Q: The target is succinate dehydrogenase from Rhodobacterales.

Target sequence: MTKLAAFLLLALAACTPASRDDLTRAAAKTAIRPILADKLPGVPVEPAIDCVIDNANSNELLSLAADSVTGPTASTRQIVTTIVSRTGTIQCLATRGLPALLR

Starting nanobody sequence: QVQLVETGGGLVQPGGSLRLSCTASGFTFGDYLMNWVRQAPGKGLEWLSSILGKDGSATYADSVKGRFTISRDNAKNTLYLQMNSLQPDDTAVYFCARFEITPDLDFRLYWGQGTQVTVSS

A model of the two together, with the target as the first chain:
């Protein structure tokens, strides 16, 4: 109850971009964790989550955050696939993932 | 078909230098992150370095940082590895590899046949 109310109050105070981004990123990470854990075995899951979230645009983060309540859907997977196709995400995943995958 | 051909390996004394080349064909070279990987005798694969096609941003494993430099020439479809300050532990087969992540989120690596580097007195 109090933690949910605090979350809602932070969302209301999220007129600042930084506060809103922090809440959105946390929720988006929750939504995509099962997708990355399932699809990228052997890649450390937390750095892979960071690679995806750091290369997502604001609309993608908002969509992923909304999915955190319902769990991953086909739409969630498609958003992740779009982000992973970006060169910044690919380099991040290669640098953080290939050392573990190749061992 | 994707082809990667490594050249430039050989015998070198400790402290020496070599420059490896990898010629690519069968794909749009500049669109892909390219990598160097090595395999020492009796050991597993070790990732060494990656370089992006578009902006040339490069990353390195700690074991080679400061000694090895990855580069590419997209006009020649060629990947390079400049190796300096070579030591006996650098003895390995060196592979050029194309990395991609498919729309189905599968990691894929396409390998060359490798070139032998031997560092010995």
């Amino acid at each position: 109850m109090t933690k949910l109310a605090a979350f809602l109050l932070l969302a209301l105070a999220a007129c600042t971009p930084a506060s809103r981004d922090d809440l959105t990123r946390a929720a988006a990470k929750t939504a995509i964790r099962p997708i990355l854990a399932d699809k990228l075995p052997g890649v450390p899951v937390e750095p892979a989550i960071d690679c995806v979230i750091d290369n997502a645009n604001s609309n993608e983060l908002l969509s992923l955050a909304a999915d955190s309540v319902t769990g991953p859907t086909a739409s969630t997977r498609q958003i992740v696939t779009t982000i992973v196709s970006r060169t910044g995400t690919i380099q991040c995943l290669a640098t953080r993932g290939l050392p573990a995958l190749l061992r | 078909q994707v082809q990667l051909v490594e050249t430039g390996g050989g015998l070198v004394q400790p402290g020496g230098s070599l420059r490896l080349s990898c010629t690519a064909s069968g794909f749009t070279f500049g669109d892909y992150l390219m990598n160097w990987v090595r395999q020492a005798p009796g050991k597993g694969l070790e990732w060494l370095s990656s370089i992006l096609g578009k902006d040339g941003s490069a990353t390195y494993a700690d074991s080679v940082k400061g000694r090895f430099t990855i580069s590419r020439d997209n006009a020649k479809n060629t990947l390079y590895l400049q190796m300096n300050s070579l030591q006996p532990d650098d003895t390995a087969v060196y592979f050029c590899a194309r990395f991609e992540i498919t729309p189905d989120l599968d990691f894929r690596l396409y390998w060359g046949q490798g070139t032998q580097v031997t560092v010995s007195s």

A: All structures and binding outcomes discussed here are computed predictions, not measurements.

Q: Numbering each chain sequentially, how does the nanobody fare with N35L and L105D?

A: This variant comes out far behind the starting sequence in the prediction. Originally, the binder's Asn35 in CDR1 only grazes target Leu98, while Leu105 in CDR3 rests against target Lys39, Val80 and Val84. The variant has no reliable bound model. A carboxylate is probably costly to bury beside those valines, but either mutation could be responsible.

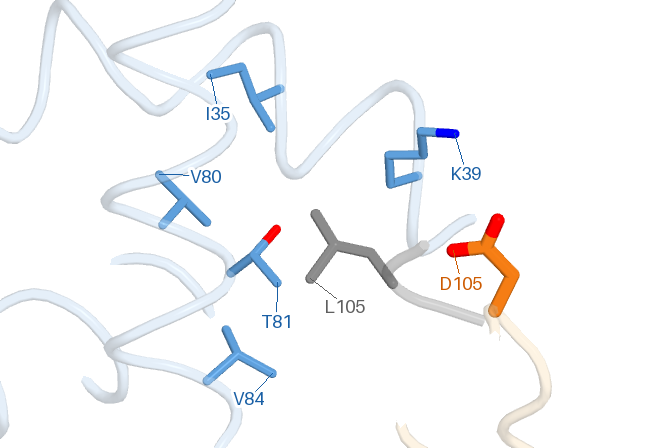
L105D is shown near target Lys39, Val80 and Val84, with the old side chain gray, the new one orange and target residues blue. Each close-up shows one of several predicted models, with close polar atoms joined by dashes; the text counts only contacts that most of the models share.

Q: What does F99V do?

A: The prediction puts it far behind the parent sequence, which is still the starting one. Phe99 in CDR3 covers a nonpolar patch formed by target Ile90, Ala94 and Leu98. With valine, the binder cannot be placed with confidence. Valine is hydrophobic too, but likely too short to span the same surface.

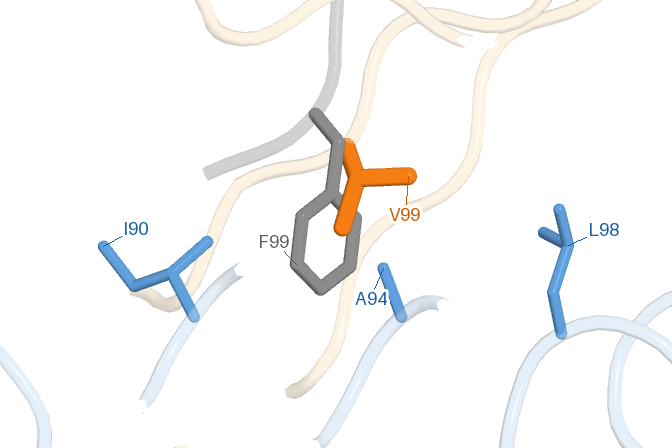
F99V is shown with target Ile90, Ala94 and Leu98.

Q: How about L109D?

A: It comes out far behind in the prediction. The binder's Leu109, in CDR3, lies against target Leu98, and no dependable complex emerges with aspartate. The mutation presumably trades a favorable contact between leucines for a charge that would rather stay in water.

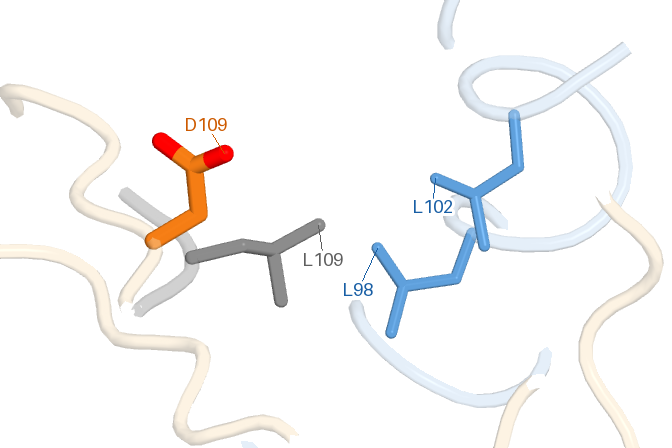
L109D appears beside target Leu98 and Leu102.

Q: What happens with L33S and L52H together?

A: The pair lands far behind in the prediction. Leu33 in CDR1 contacts target Ile90, Gln91 and Ala94, and Leu52 in CDR2 meets target Thr87 and Gln91. The variant's binding geometry is uncertain. Both replacements are more polar, and serine is much smaller, so they may cover this helix poorly, though their effects cannot be separated.

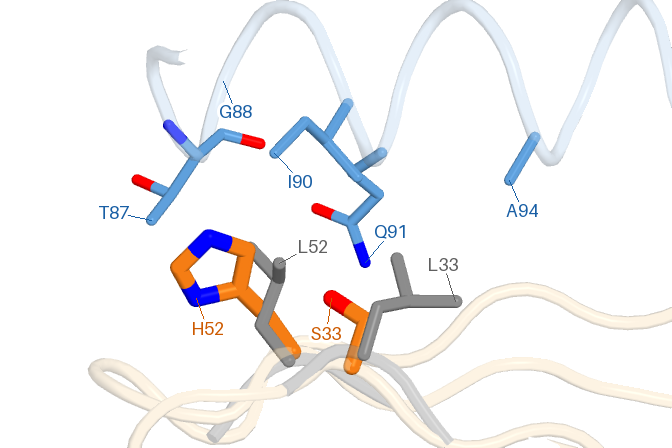
L33S and L52H are drawn with target Thr87, Ile90, Gln91 and Ala94.

Q: And I101L?

A: In the prediction, this variant falls far behind the parent sequence. Ile101 in CDR3 sits against target Val84 and Leu93, whereas the leucine version yields no trustworthy arrangement. The two side chains share a size and differ in branching, which suggests that shape matters here beyond hydrophobicity.

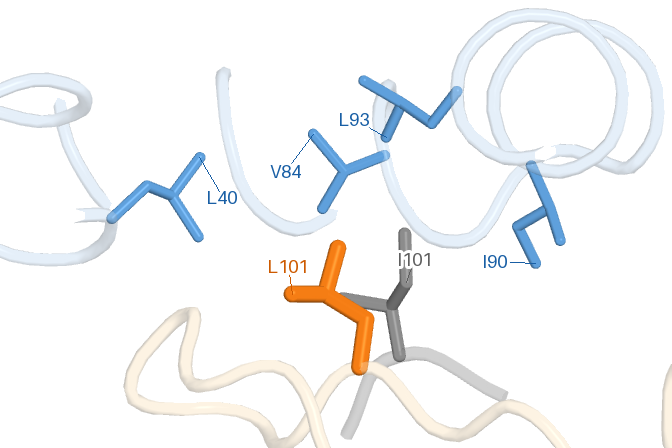
I101L is shown among target Leu40, Val84, Ile90 and Leu93.

Q: Where does P103L stand?

A: It comes out far behind in the prediction. Pro103 in CDR3 makes a backbone hydrogen bond to target Thr81, and the variant has no well-defined bound position. Leucine might alter the loop's conformation, but a backbone contact does not explain so large a drop or show that proline is required.

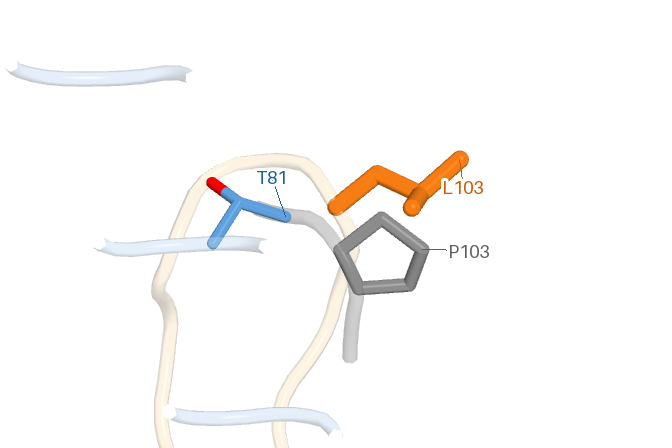
P103L appears next to target Thr81.

Q: What comes of combining L33F and S50D?

A: Together they finish far behind in the prediction. The binder's Leu33 fits against target Ile90, Gln91 and Ala94, while Ser50 in CDR2 just brushes that alanine. The new contacts cannot be modelled reliably. The larger ring may crowd the helix, the aspartate may bury a charge, or both.

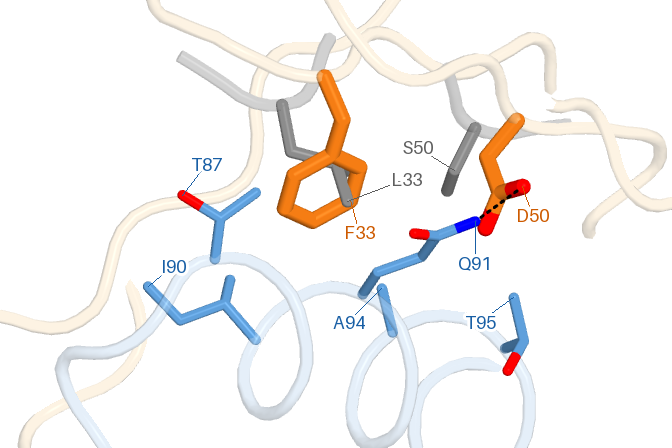
L33F and S50D are shown with target Ile90, Gln91, Ala94 and Thr95.

Q: What does K54D do?

A: It comes out ahead in the prediction and becomes part of the parent sequence. Lys54 in CDR2 has no lasting contact with the target, whereas Asp54 forms a hydrogen bond to target Thr87. A short carboxylate is a good acceptor for a threonine hydroxyl, which plausibly explains the gain. Elsewhere, the binder's Ile101 picks up contact with target Ile90.

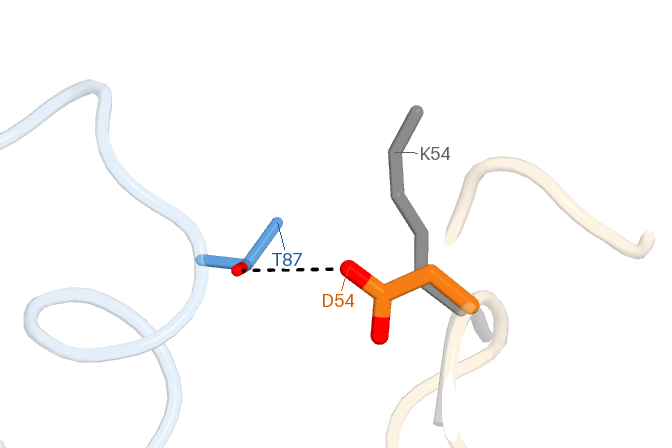
K54D is drawn beside target Thr87.

Q: How does L52F fare on this parent sequence?

A: The prediction leaves it far behind. The binder's Leu52 nestles against target Thr87 and Gln91, and phenylalanine gives no convincing complex. A rigid aromatic ring may be too bulky for the space along this helix.

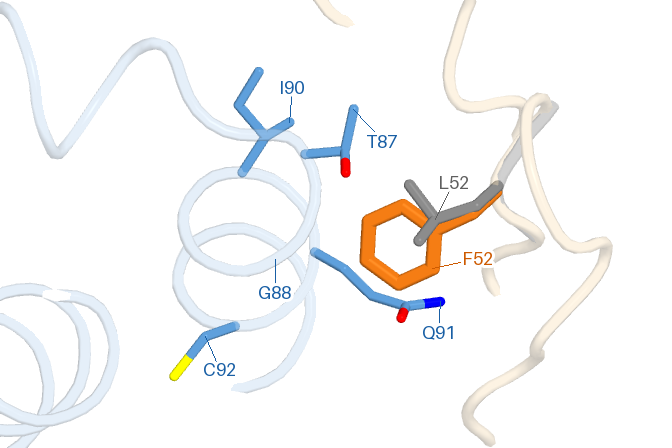
L52F is shown with target Thr87, Ile90 and Gln91.

Q: What about L33I with L105W?

A: This variant comes out far behind in the prediction. In the parent sequence, Leu33 touches target Ile90 and Gln91, and Leu105 touches target Lys39 and Val84. Where the replacements would sit is unclear. Both remain hydrophobic, so altered branching at 33 or extra bulk at 105 could be the problem, but neither is isolated.

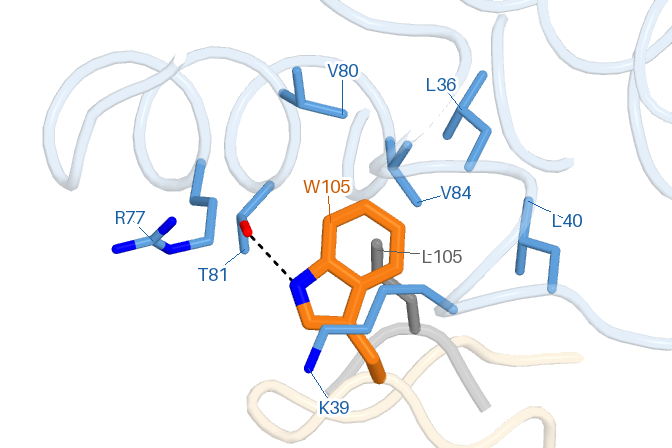
L105W appears among target Lys39, Leu40, Val80 and Val84.

Q: And L105K alone?

A: It ends up far behind in the prediction. The binder's Leu105 lies against target Lys39 and Val84, and the lysine variant has no reliable placement. A positive charge probably suits neither the nonpolar valine nor the like-charged lysine. Because this mutation comes alone, it shows that the prediction is sensitive to position 105 itself.

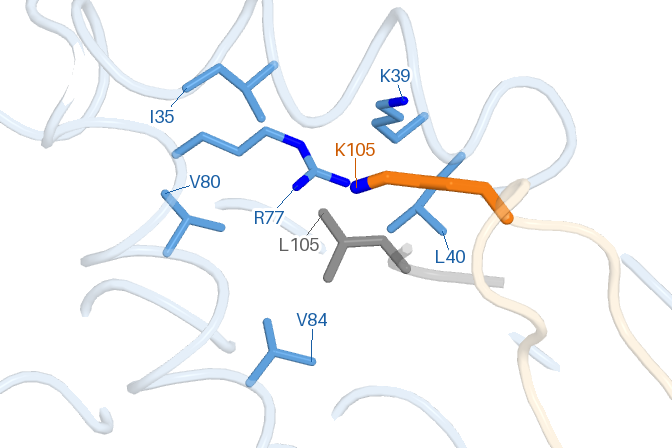
L105K is drawn with target Lys39, Arg77, Val80 and Val84.

Q: What happens with P103Y?

A: It comes out about level in the prediction, and the parent sequence keeps proline. The binder's Pro103 now only skims target Thr81, and tyrosine does the same. Proline is therefore dispensable in this background. The contacts do not explain why tyrosine is tolerated here when leucine fares so poorly in the starting sequence.

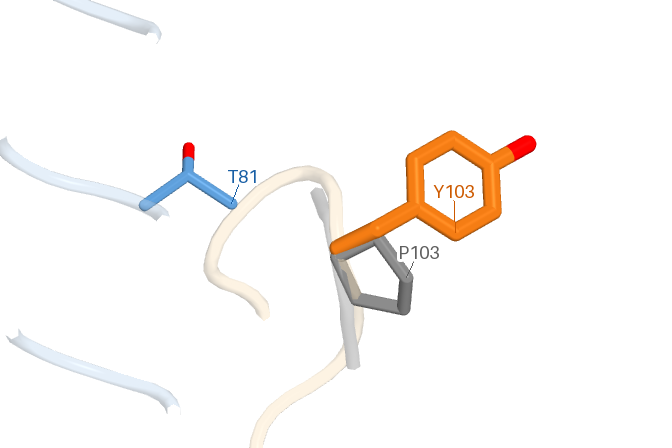
P103Y is shown beside target Thr81.

Q: How does F107I compare?

A: The variant moves ahead in the prediction, so F107I joins K54D in the parent sequence. Phe107 in CDR3 contacts target Leu40, Val43, Leu93 and Leu101. Isoleucine keeps these except for Leu93. A smaller aliphatic side chain may settle more comfortably into this nonpolar patch, although the contacts alone do not account for the gain.

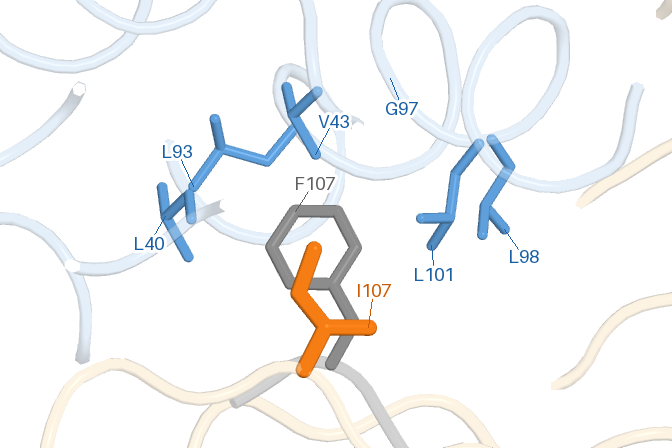
F107I appears among target Leu40, Val43, Leu93 and Leu101.

Q: With Ile107 in place, what does L52F do?

A: Again it comes out far behind in the prediction. The binder's Leu52 still rests on target Thr87 and Gln91, and the phenylalanine variant again lacks a credible bound structure. The same result in two backgrounds points to a local problem, probably the ring's size or shape.

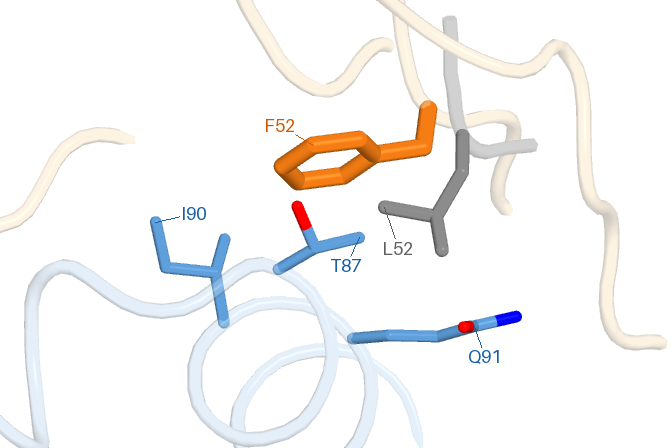
L52F is drawn near target Thr87, Ile90 and Gln91.

Q: What about S57H together with L105I?

A: The pair comes out ahead in the prediction, and both mutations enter the parent sequence. In CDR2, His57 preserves the hydrogen bonding that Ser57 has with target Gln91, including the backbone bond. In CDR3, Leu105 contacts target Lys39 and Val84, while Ile105 contacts target Lys39, Leu40, Val80 and Thr81.

The binder's Asp104 also gains a backbone hydrogen bond to target Lys39, and its Leu33 loses contact with target Ala94. The rearrangement around 105 suggests a better seated loop, but neither mutation can be credited separately.

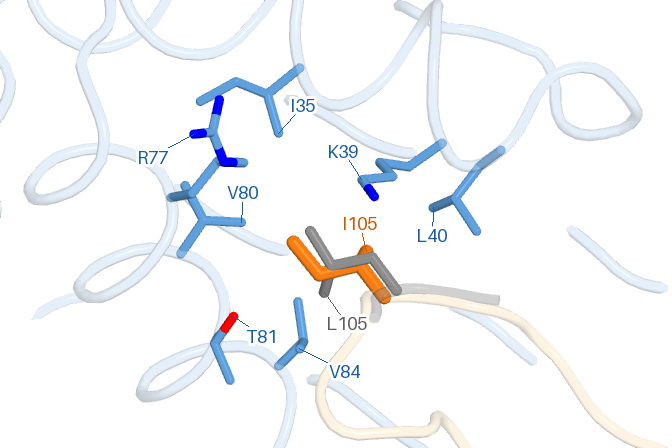
L105I is shown with target Lys39, Leu40, Val80, Thr81 and Val84.

Q: How does D104T fare?

A: The prediction has it roughly level with the parent sequence, which keeps aspartate. Both Asp104 and Thr104 in CDR3 make a backbone hydrogen bond to target Lys39, so the side chain probably matters little in this exchange. The binder's Ser50 gains a hydrogen bond to target Gln91, without evident benefit.

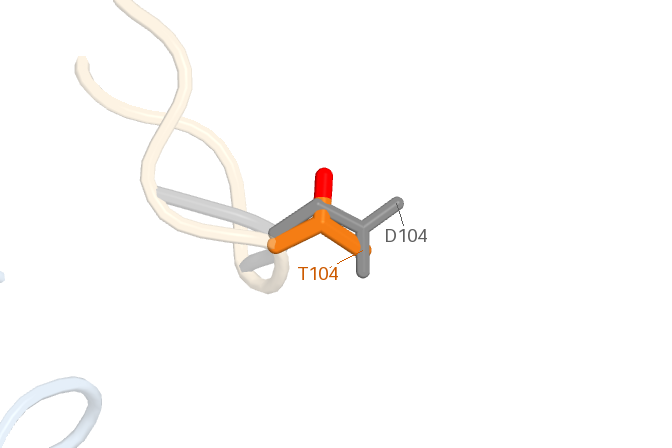
D104T is shown with no target residue close enough to be drawn.

Q: Which sequence is the best overall?

A: The variant carrying K54D, S57H, L105I and F107I is the best. It comes out far ahead of the starting sequence in the prediction, and its interface is modelled with confidence.

Its sequence is: QVQLVETGGGLVQPGGSLRLSCTASGFTFGDYLMNWVRQAPGKGLEWLSSILGDDGHATYADSVKGRFTISRDNAKNTLYLQMNSLQPDDTAVYFCARFEITPDIDIRLYWGQGTQVTVSS

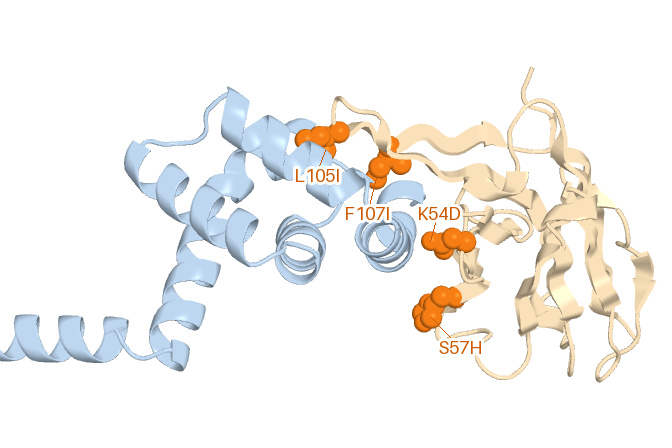
The whole final complex is shown with the target pale blue, the binder pale orange and the side chains that differ from the start as orange spheres.

Q: What does this target want from a binder?

A: The predictions favor closely fitted hydrophobic side chains across a mostly helical surface. In CDR3, that means a large ring at Phe99, against target Ile90, Leu93, Ala94 and Leu98, with isoleucine at 101, 105 and 107 and leucine at 109. The binder's Leu33 and Leu52 cover the helix around target Gln91. In the framework, Trp47 meets target Thr95, Leu98 and Pro99, while Val37, Leu45 and Trp111 gather around target Leu102, although no variant tests these positions.

Polar contacts complete the modelled interface. The binder's His57 and Thr59 hydrogen-bond to target Gln91 and Thr95, respectively, and its Pro103 and Asp104 make backbone bonds to target Thr81 and Lys39. Aspartate is favored over lysine at 54, though its bond to target Thr87 is not a steady feature of the final model.

The predictions disfavor aspartate at 109, lysine at 105, valine at 99, phenylalanine at 52, and leucine at 101 or 103. Mutations at 33, 35 and 50, like histidine at 52 and aspartate or tryptophan at 105, appear only in pairs, so the case against each is less certain. Overall, the predictions favor keeping charge off the nonpolar patches and matching each patch in size and branching.